# Tuning a minibinder against an Onchocercidae Alpha-2-MRAP_C domain

A tyrosine, flanked by charged and hydrophobic neighbours, sits in the middle of the largely helical site studied here. The target was an Alpha-2-MRAP_C domain-containing protein from Onchocercidae, and the binder was a 72-residue minibinder. All structures were computed, and every effect on binding was judged from those predictions, not measured.

Target sequence: MQLFNKFNGNTLNGNSFEMSDKLNRELKMYHNNLIDSYDKLHRKVAQISEKVFNNEKVQNLWHLAVQNPNFTTSELESIRIELNHFDKRLEKMKYYDEELRAVKKQQEKLGKLNVFDEDVSSFEEENKRLQRKLRKLENYLETKIIHTEL

Starting binder: SDAEAALAAFAKTVRKKLKNGGPKAVRKFLKKKRRSMFDDDDDDDAEDMAVAGQMIRIGLDLLLQYKKEQLQ

In silico complex, binder last:
Amino acid sequence: MQLFNKFNGNTLNGNSFEMSDKLNRELKMYHNNLIDSYDKLHRKVAQISEKVFNNEKVQNLWHLAVQNPNFTTSELESIRIELNHFDKRLEKMKYYDEELRAVKKQQEKLGKLNVFDEDVSSFEEENKRLQRKLRKLENYLETKIIHTEL
Amino acid sequence: SDAEAALAAFAKTVRKKLKNGGPKAVRKFLKKKRRSMFDDDDDDDAEDMAVAGQMIRIGLDLLLQYKKEQLQ
Repeated sequence: MQLFNKFNGNTLNGNSFEMSDKLNRELKMYHNNLIDSYDKLHRKVAQISEKVFNNEKVQNLWHLAVQNPNFTTSELESIRIELNHFDKRLEKMKYYDEELRAVKKQQEKLGKLNVFDEDVSSFEEENKRLQRKLRKLENYLETKIIHTEL
Repeated sequence: SDAEAALAAFAKTVRKKLKNGGPKAVRKFLKKKRRSMFDDDDDDDAEDMAVAGQMIRIGLDLLLQYKKEQLQ
């Protein structure tokens, strides 16, 4: 007992330092196994969720991210947030394109196509600008998810 | 409904800008509104996204109506 007081008081048996070190290694291993189990469970839950996103491209990127063994649960959550951001902007872009298309159809119905030409051209240019922003975001996400080793 | 009230308030704002600054002021306002709504990620509700799109539609329709009234 007195020989073992140099460790942590109540440590008993043979070489108390070696036994405490073995216990610490086992606790760290159990901790790591628990983290791995959480990661595996999170991946299974994500795979079971067939329609997490509205856009098919975004949904495919999510499935690729979940299947990538290089991502931790924390990294997958960050990717999910970024994909949600992208998915929502794609949906907003659809509304903007649909509304512009509806205005053009109304303009044609009135038989005076040039009445709205400056306004329509201005919003078409804006829609093209927004679509270029979405393409850049798409390329960033594809590189992050598909081309991680590059 | 809340969506109808929001759209009516937006239409009133656009009419005021049209009166004070004409088509150019409204076009600038609509572009600024569209960019703000496009960048805002706090809007998770599908109804809110539909209302956002309809605001832009209302603004463009009011511009068309104004220009139509400039015809004899």

The binder approached with helix 2, helix 3 and the acidic loop between them. Residues numbered above 72 belong to the target, and the rest to the binder unless stated otherwise.

## 1. S36→A and M37→F

With S36→A and M37→F, the predicted grip on the target tightened. Position 36 in helix 2 made no lasting contact either way. F37 kept methionine's backbone hydrogen bond to K92 and added packing against K92 and Y96, plausibly because its ring offered a broader surface. This design became the current lead.

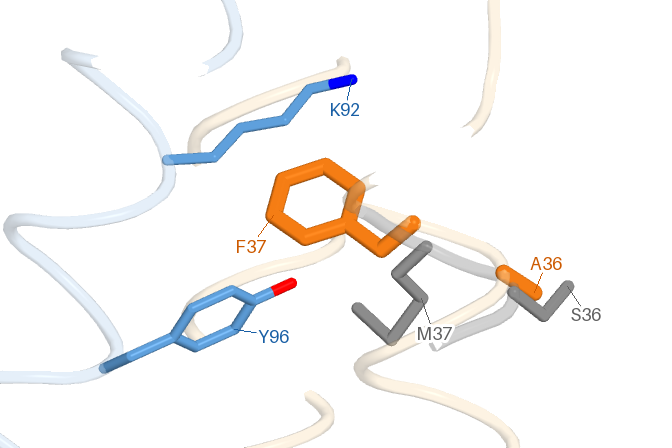
M37→F and S36→A near target K92 and Y96, with old side chains gray, new ones orange and target residues blue. Dashes in these pictures mark polar contacts in a single prediction; only those that persist from model to model count as bonds in the text.

## 2. R27→Y and L64→M

The R27→Y, L64→M design was predicted to lose affinity. In helix 2, tyrosine gained a hydrogen bond to S122 and contact with F123, but gave up arginine's salt bridges to E118 and D119, the likelier cost. M64 touched V103 and F116 just as leucine had. Neither change was kept.

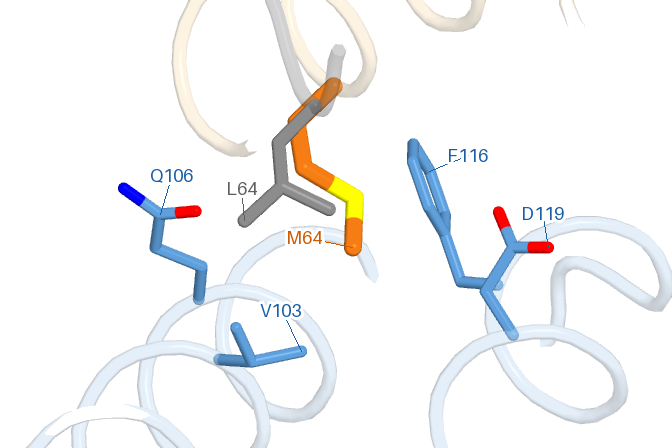
L64→M with target V103, Q106, F116 and D119.

## 3. G53→A and D61→I

With G53→A and D61→I, the modelled grip was tighter than before. Glycine had only grazed Y95, whereas alanine's methyl rested against Y95 and E99. I61 reached V103 and Q106, where aspartate had made no steady contact. Both plausibly filled gaps along helix 3, although F37 lost touch with Y96. This became the current lead.

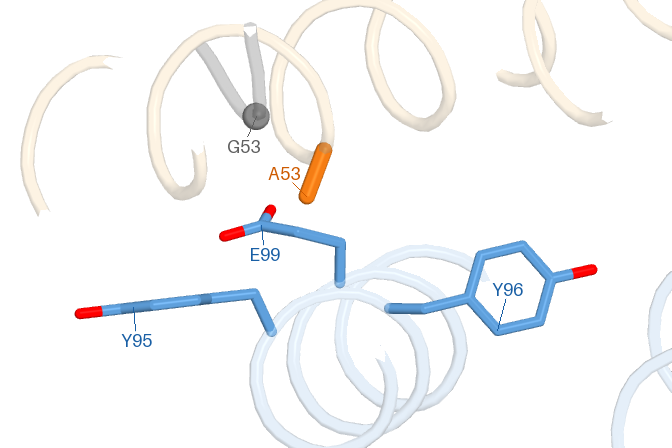
G53→A with target Y95, Y96 and E99.

## 4. L30→Q, Q54→T and I61→L

The binder with L30→Q, Q54→T and I61→L was predicted to underperform the current lead badly. The original residues had leaned on F123, on E99, and on V103 and Q106, respectively. No reliable pose emerged for the variant, so the damage could not be traced, and it was dropped.

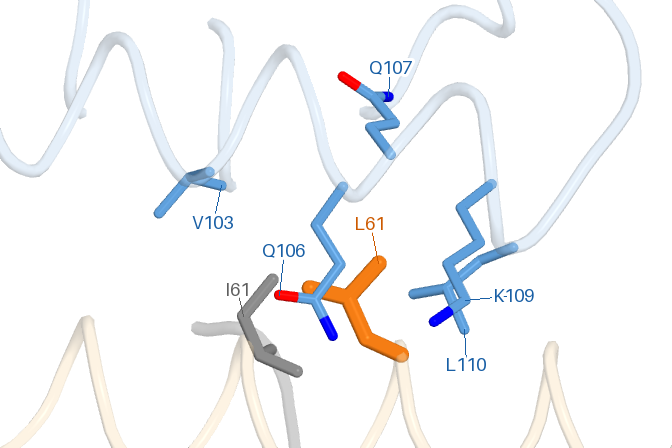
I61→L laid onto the earlier design's pose, with target V103, Q106 and L110.

## 5. D39→M and A50→E

Carrying D39→M and A50→E, the modelled complex appeared about as stable as the current lead. Neither residue at 39 held a steady contact here, and E50 lay against Y95 as alanine had. A new salt bridge from D44 to K92 brought no evident benefit. The lead stayed.

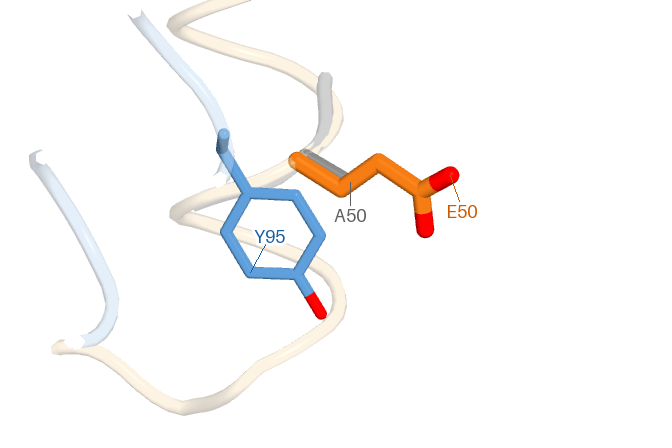
A50→E with target Y95.

## 6. R34→K, D44→H and A46→E

With R34→K, D44→H and A46→E, the predicted grip tightened. K34 gave up arginine's contact with F123 but still touched Y96 and E126, adding a hydrogen bond to N127 and a backbone one to Y96. In the loop, H44 kept the backbone bond to K88 and also packed against K92.

E46, which replaced an alanine that scarcely reached the target, sat near the like-charged E91, so it may have been a passenger. All three entered the current lead.

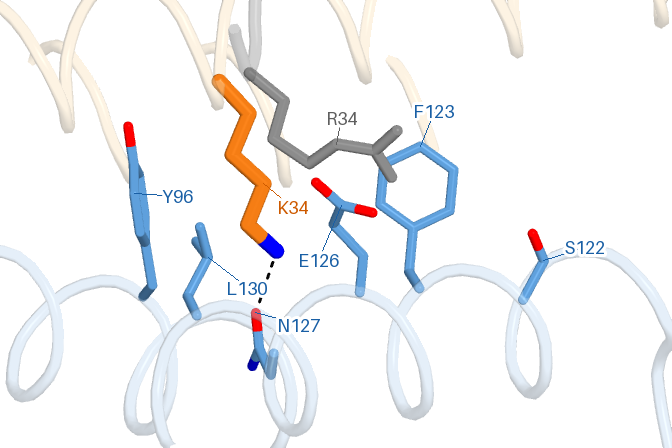
R34→K with target Y96, F123, E126 and N127.

## 7. K34→R and A53→G

The K34→R, A53→G design was predicted to lose a great deal of affinity. R34 kept both hydrogen bonds and traded E126 for F123. Glycine lost alanine's packing on Y95, Y96 and E99, while H44 lost its contacts and R57 its bond to Q106. The missing methyl looked the likelier cause, but was not tested alone. Both reversions were rejected.

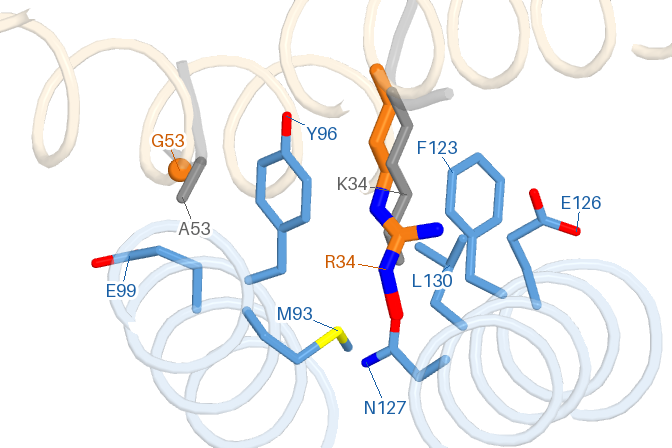
K34→R and A53→G with target Y96, E99, F123, E126 and N127.

## 8. F37→Q and A50→Y

With F37→Q and A50→Y, the modelled grip was looser than before. Q37 kept the backbone bond to K92 but lost the packing, consistent with a useful ring there. Y50 reached only Y95, as alanine had, and A53 lost contact with E99. The lead stayed.

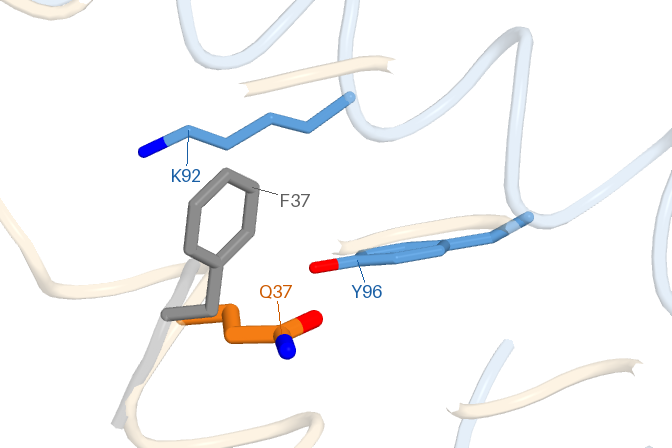
F37→Q with target K92 and Y96.

## 9. K31→Q, F38→H and K68→L

The binder with K31→Q, F38→H and K68→L was predicted to fall far short of the current lead. F38, late in helix 2, had nestled among R89, M93, Y96, L130 and L134. The smaller, more polar histidine missed Y96 and L134, probably a poor match for this greasy pocket. Q31 still hydrogen-bonded to S122, and L68 gained packing on L110 and L113, but the set was discarded.

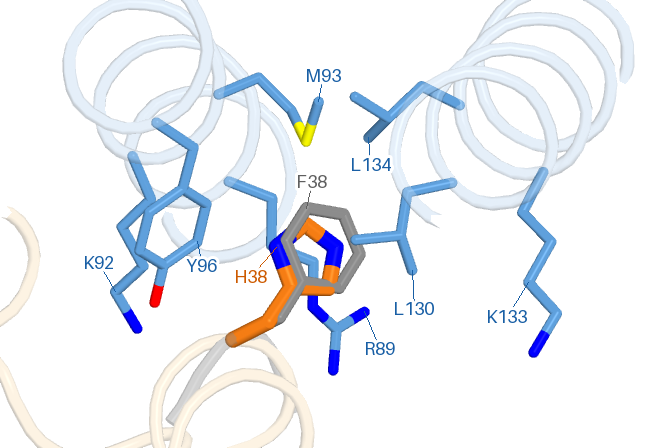
F38→H with target R89, M93, Y96, L130 and L134.

## 10. K34→V and D43→W

Carrying K34→V and D43→W, the modelled complex appeared less stable than the current lead. Valine touched Y96 and F123 but lost E126 and both of lysine's hydrogen bonds. W43 gave up the loop's salt bridge to K88 and found no steady replacement. Either polar loss could have mattered, and neither change was kept.

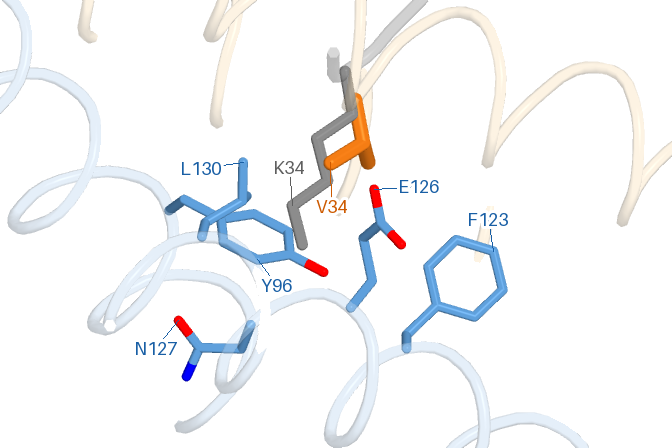
K34→V with target Y96, F123, E126 and N127.

## 11. F38→Y and K67→Q

With F38→Y and K67→Q, the predicted grip loosened. Like histidine, tyrosine lost Y96 and L134, suggesting that the pocket accommodated a hydroxyl poorly. Late in helix 3, neutral Q67 also forfeited lysine's salt bridges to D117 and D119, so the blame could not be divided. The lead stayed.

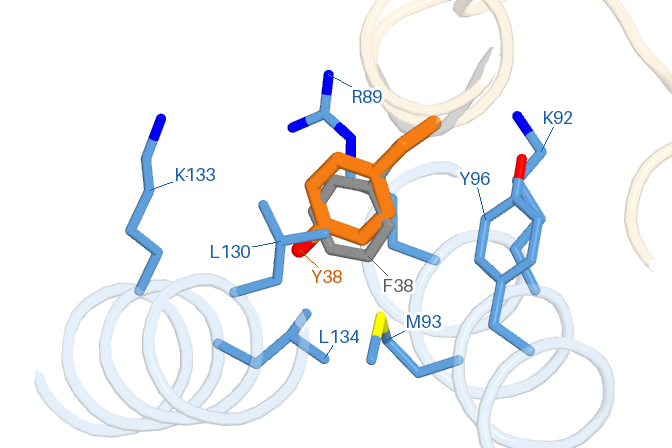
F38→Y with target M93, Y96, L130 and L134.

## 12. D41→E and L64→F

The D41→E, L64→F design was expected to keep roughly the current lead's affinity. E41 still touched H85 but lost the salt bridge to R89. F64 exchanged D117 and V120 for L110, L113 and F116, while K67 lost its bridge to D117. Gains and losses may have cancelled, and neither change was adopted.

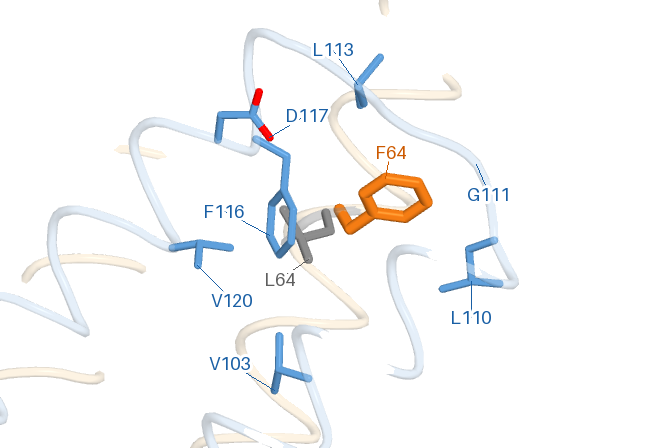
L64→F with target L110, L113, F116, D117 and V120.

## 13. K31→T and A53→E

With K31→T and A53→E, the modelled grip was far looser than before. The short threonine lost S122 and F123, touching E126 instead. E53 made a backbone bond to Y95 but lost Y96 and E99; a larger, acidic side chain probably fitted poorly beside E99. The pair was rejected.

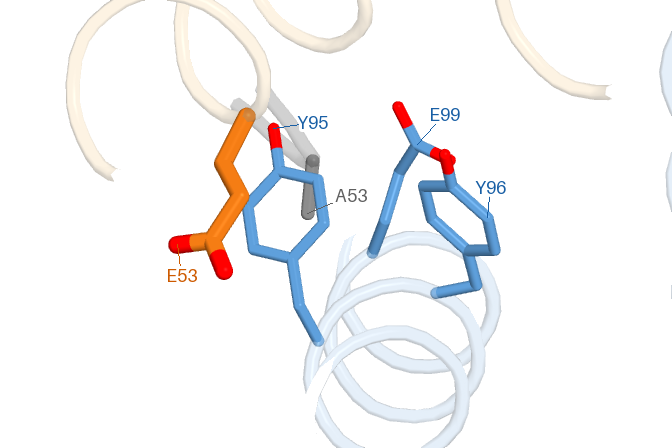
A53→E with target Y95, Y96 and E99.

## 14. R35→S and A50→R

The binder with R35→S and A50→R was predicted to roughly match the current lead. Serine lost the salt bridge to E126 but also removed a positive charge near R129, perhaps an even trade. R50 rested on Y95 like every residue tried there. The lead stayed.

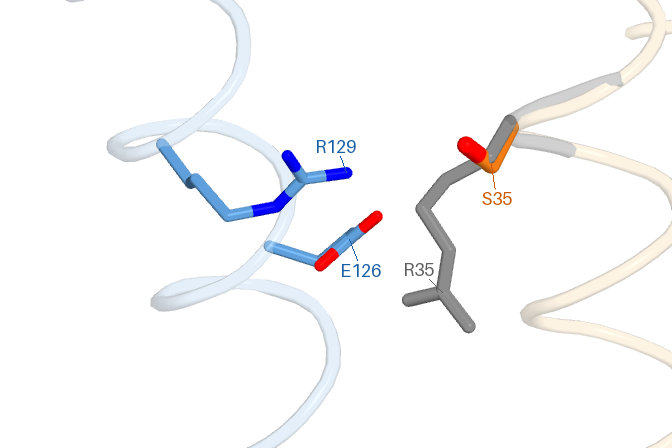
R35→S with target E126 and R129.

## 15. F38→Q and R57→N

Carrying F38→Q and R57→N, the modelled complex appeared far less stable than the current lead. The changes removed both the pocket's ring and a helix 3 arginine that had packed on A102 and V103, bridged to E99 and hydrogen-bonded to Q106. The variant's pose was too uncertain to read, and it was dropped.

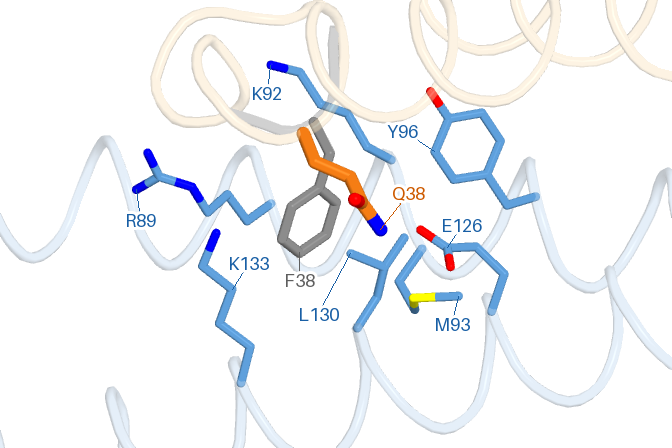
F38→Q laid onto the earlier design's pose, with target R89, M93, Y96 and L130.

## 16. F38→G and E46→Y

With F38→G and E46→Y, the predicted grip loosened sharply. Glycine left the pocket empty and only brushed K92, while K31 lost S122 and K34 its backbone bond to Y96. Y46 removed the like-charge pairing and packed on the target's N54 and E91, apparently too little to compensate. Neither change was kept.

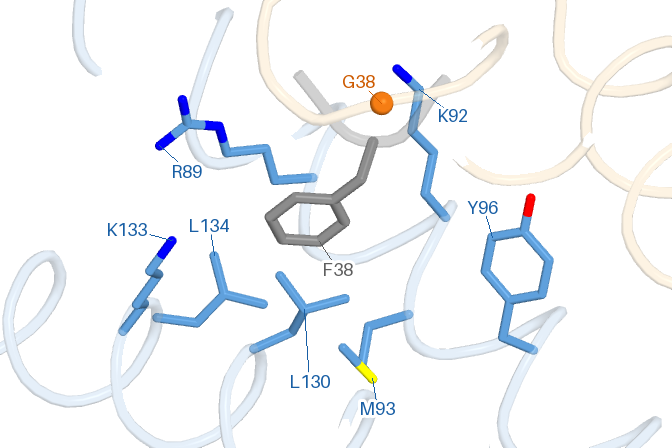
F38→G with target K92, M93, Y96, L130 and L134.

## 17. D39→S and L60→Y

The D39→S, L60→Y design was predicted to lose affinity. S39 lost the salt bridge to K133, and its backbone bond moved from R89 to K92. Y60 touched V103, D119 and F123 as leucine had, but L30 lost F123 and K31 lost S122, hinting that the bulkier ring displaced helix 2. The lead stayed.

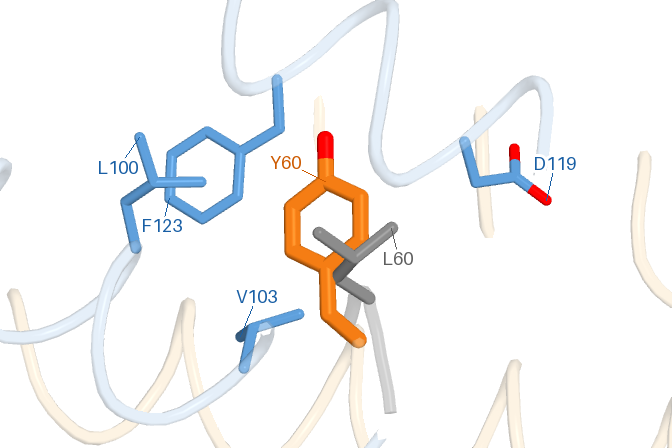
L60→Y with target L100, V103, D119 and F123.

## What this target wants

Design 6 was the best overall, with a confidently modelled interface and far better predicted binding than the start. It carried R34→K, S36→A, M37→F, D44→H, A46→E, G53→A and D61→I.

Final binder: SDAEAALAAFAKTVRKKLKNGGPKAVRKFLKKKKRAFFDDDDDHDEEDMAVAAQMIRIGLILLLQYKKEQLQ

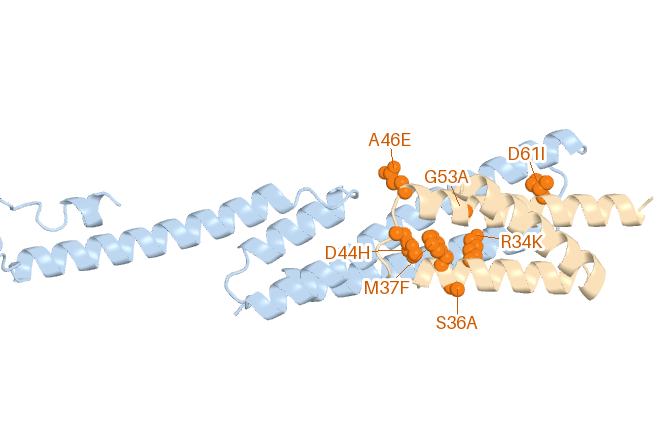
The final complex, with the target pale blue, the binder pale orange and side chains that differ from the start as orange spheres.

Because changes always came in groups, each positional preference is an inference. The predictions favored phenylalanine at binder position 38, in the pocket lined by M93, Y96, L130 and L134; every design replacing it fared worse. They also favored a ring at 37 against K92, a small alanine at 53 against Y95, Y96 and E99, and aliphatic residues at 30, 60 and 61 covering F123 and V103.

Around that core, they favored long basic side chains: R27 and K67 by the acidic patch around D119, K31 by S122, K34 by N127, and R57 by E99. On the target's basic side, they favored D43 by K88 and H44 against K92. Positions 35 and 64 looked more tolerant, and extra size at 50 bought nothing evident. The predictions argued against polar groups or a cavity at 38, glycine or glutamate at 53, extra bulk at 60, and shortening the lysines at 31 and 34.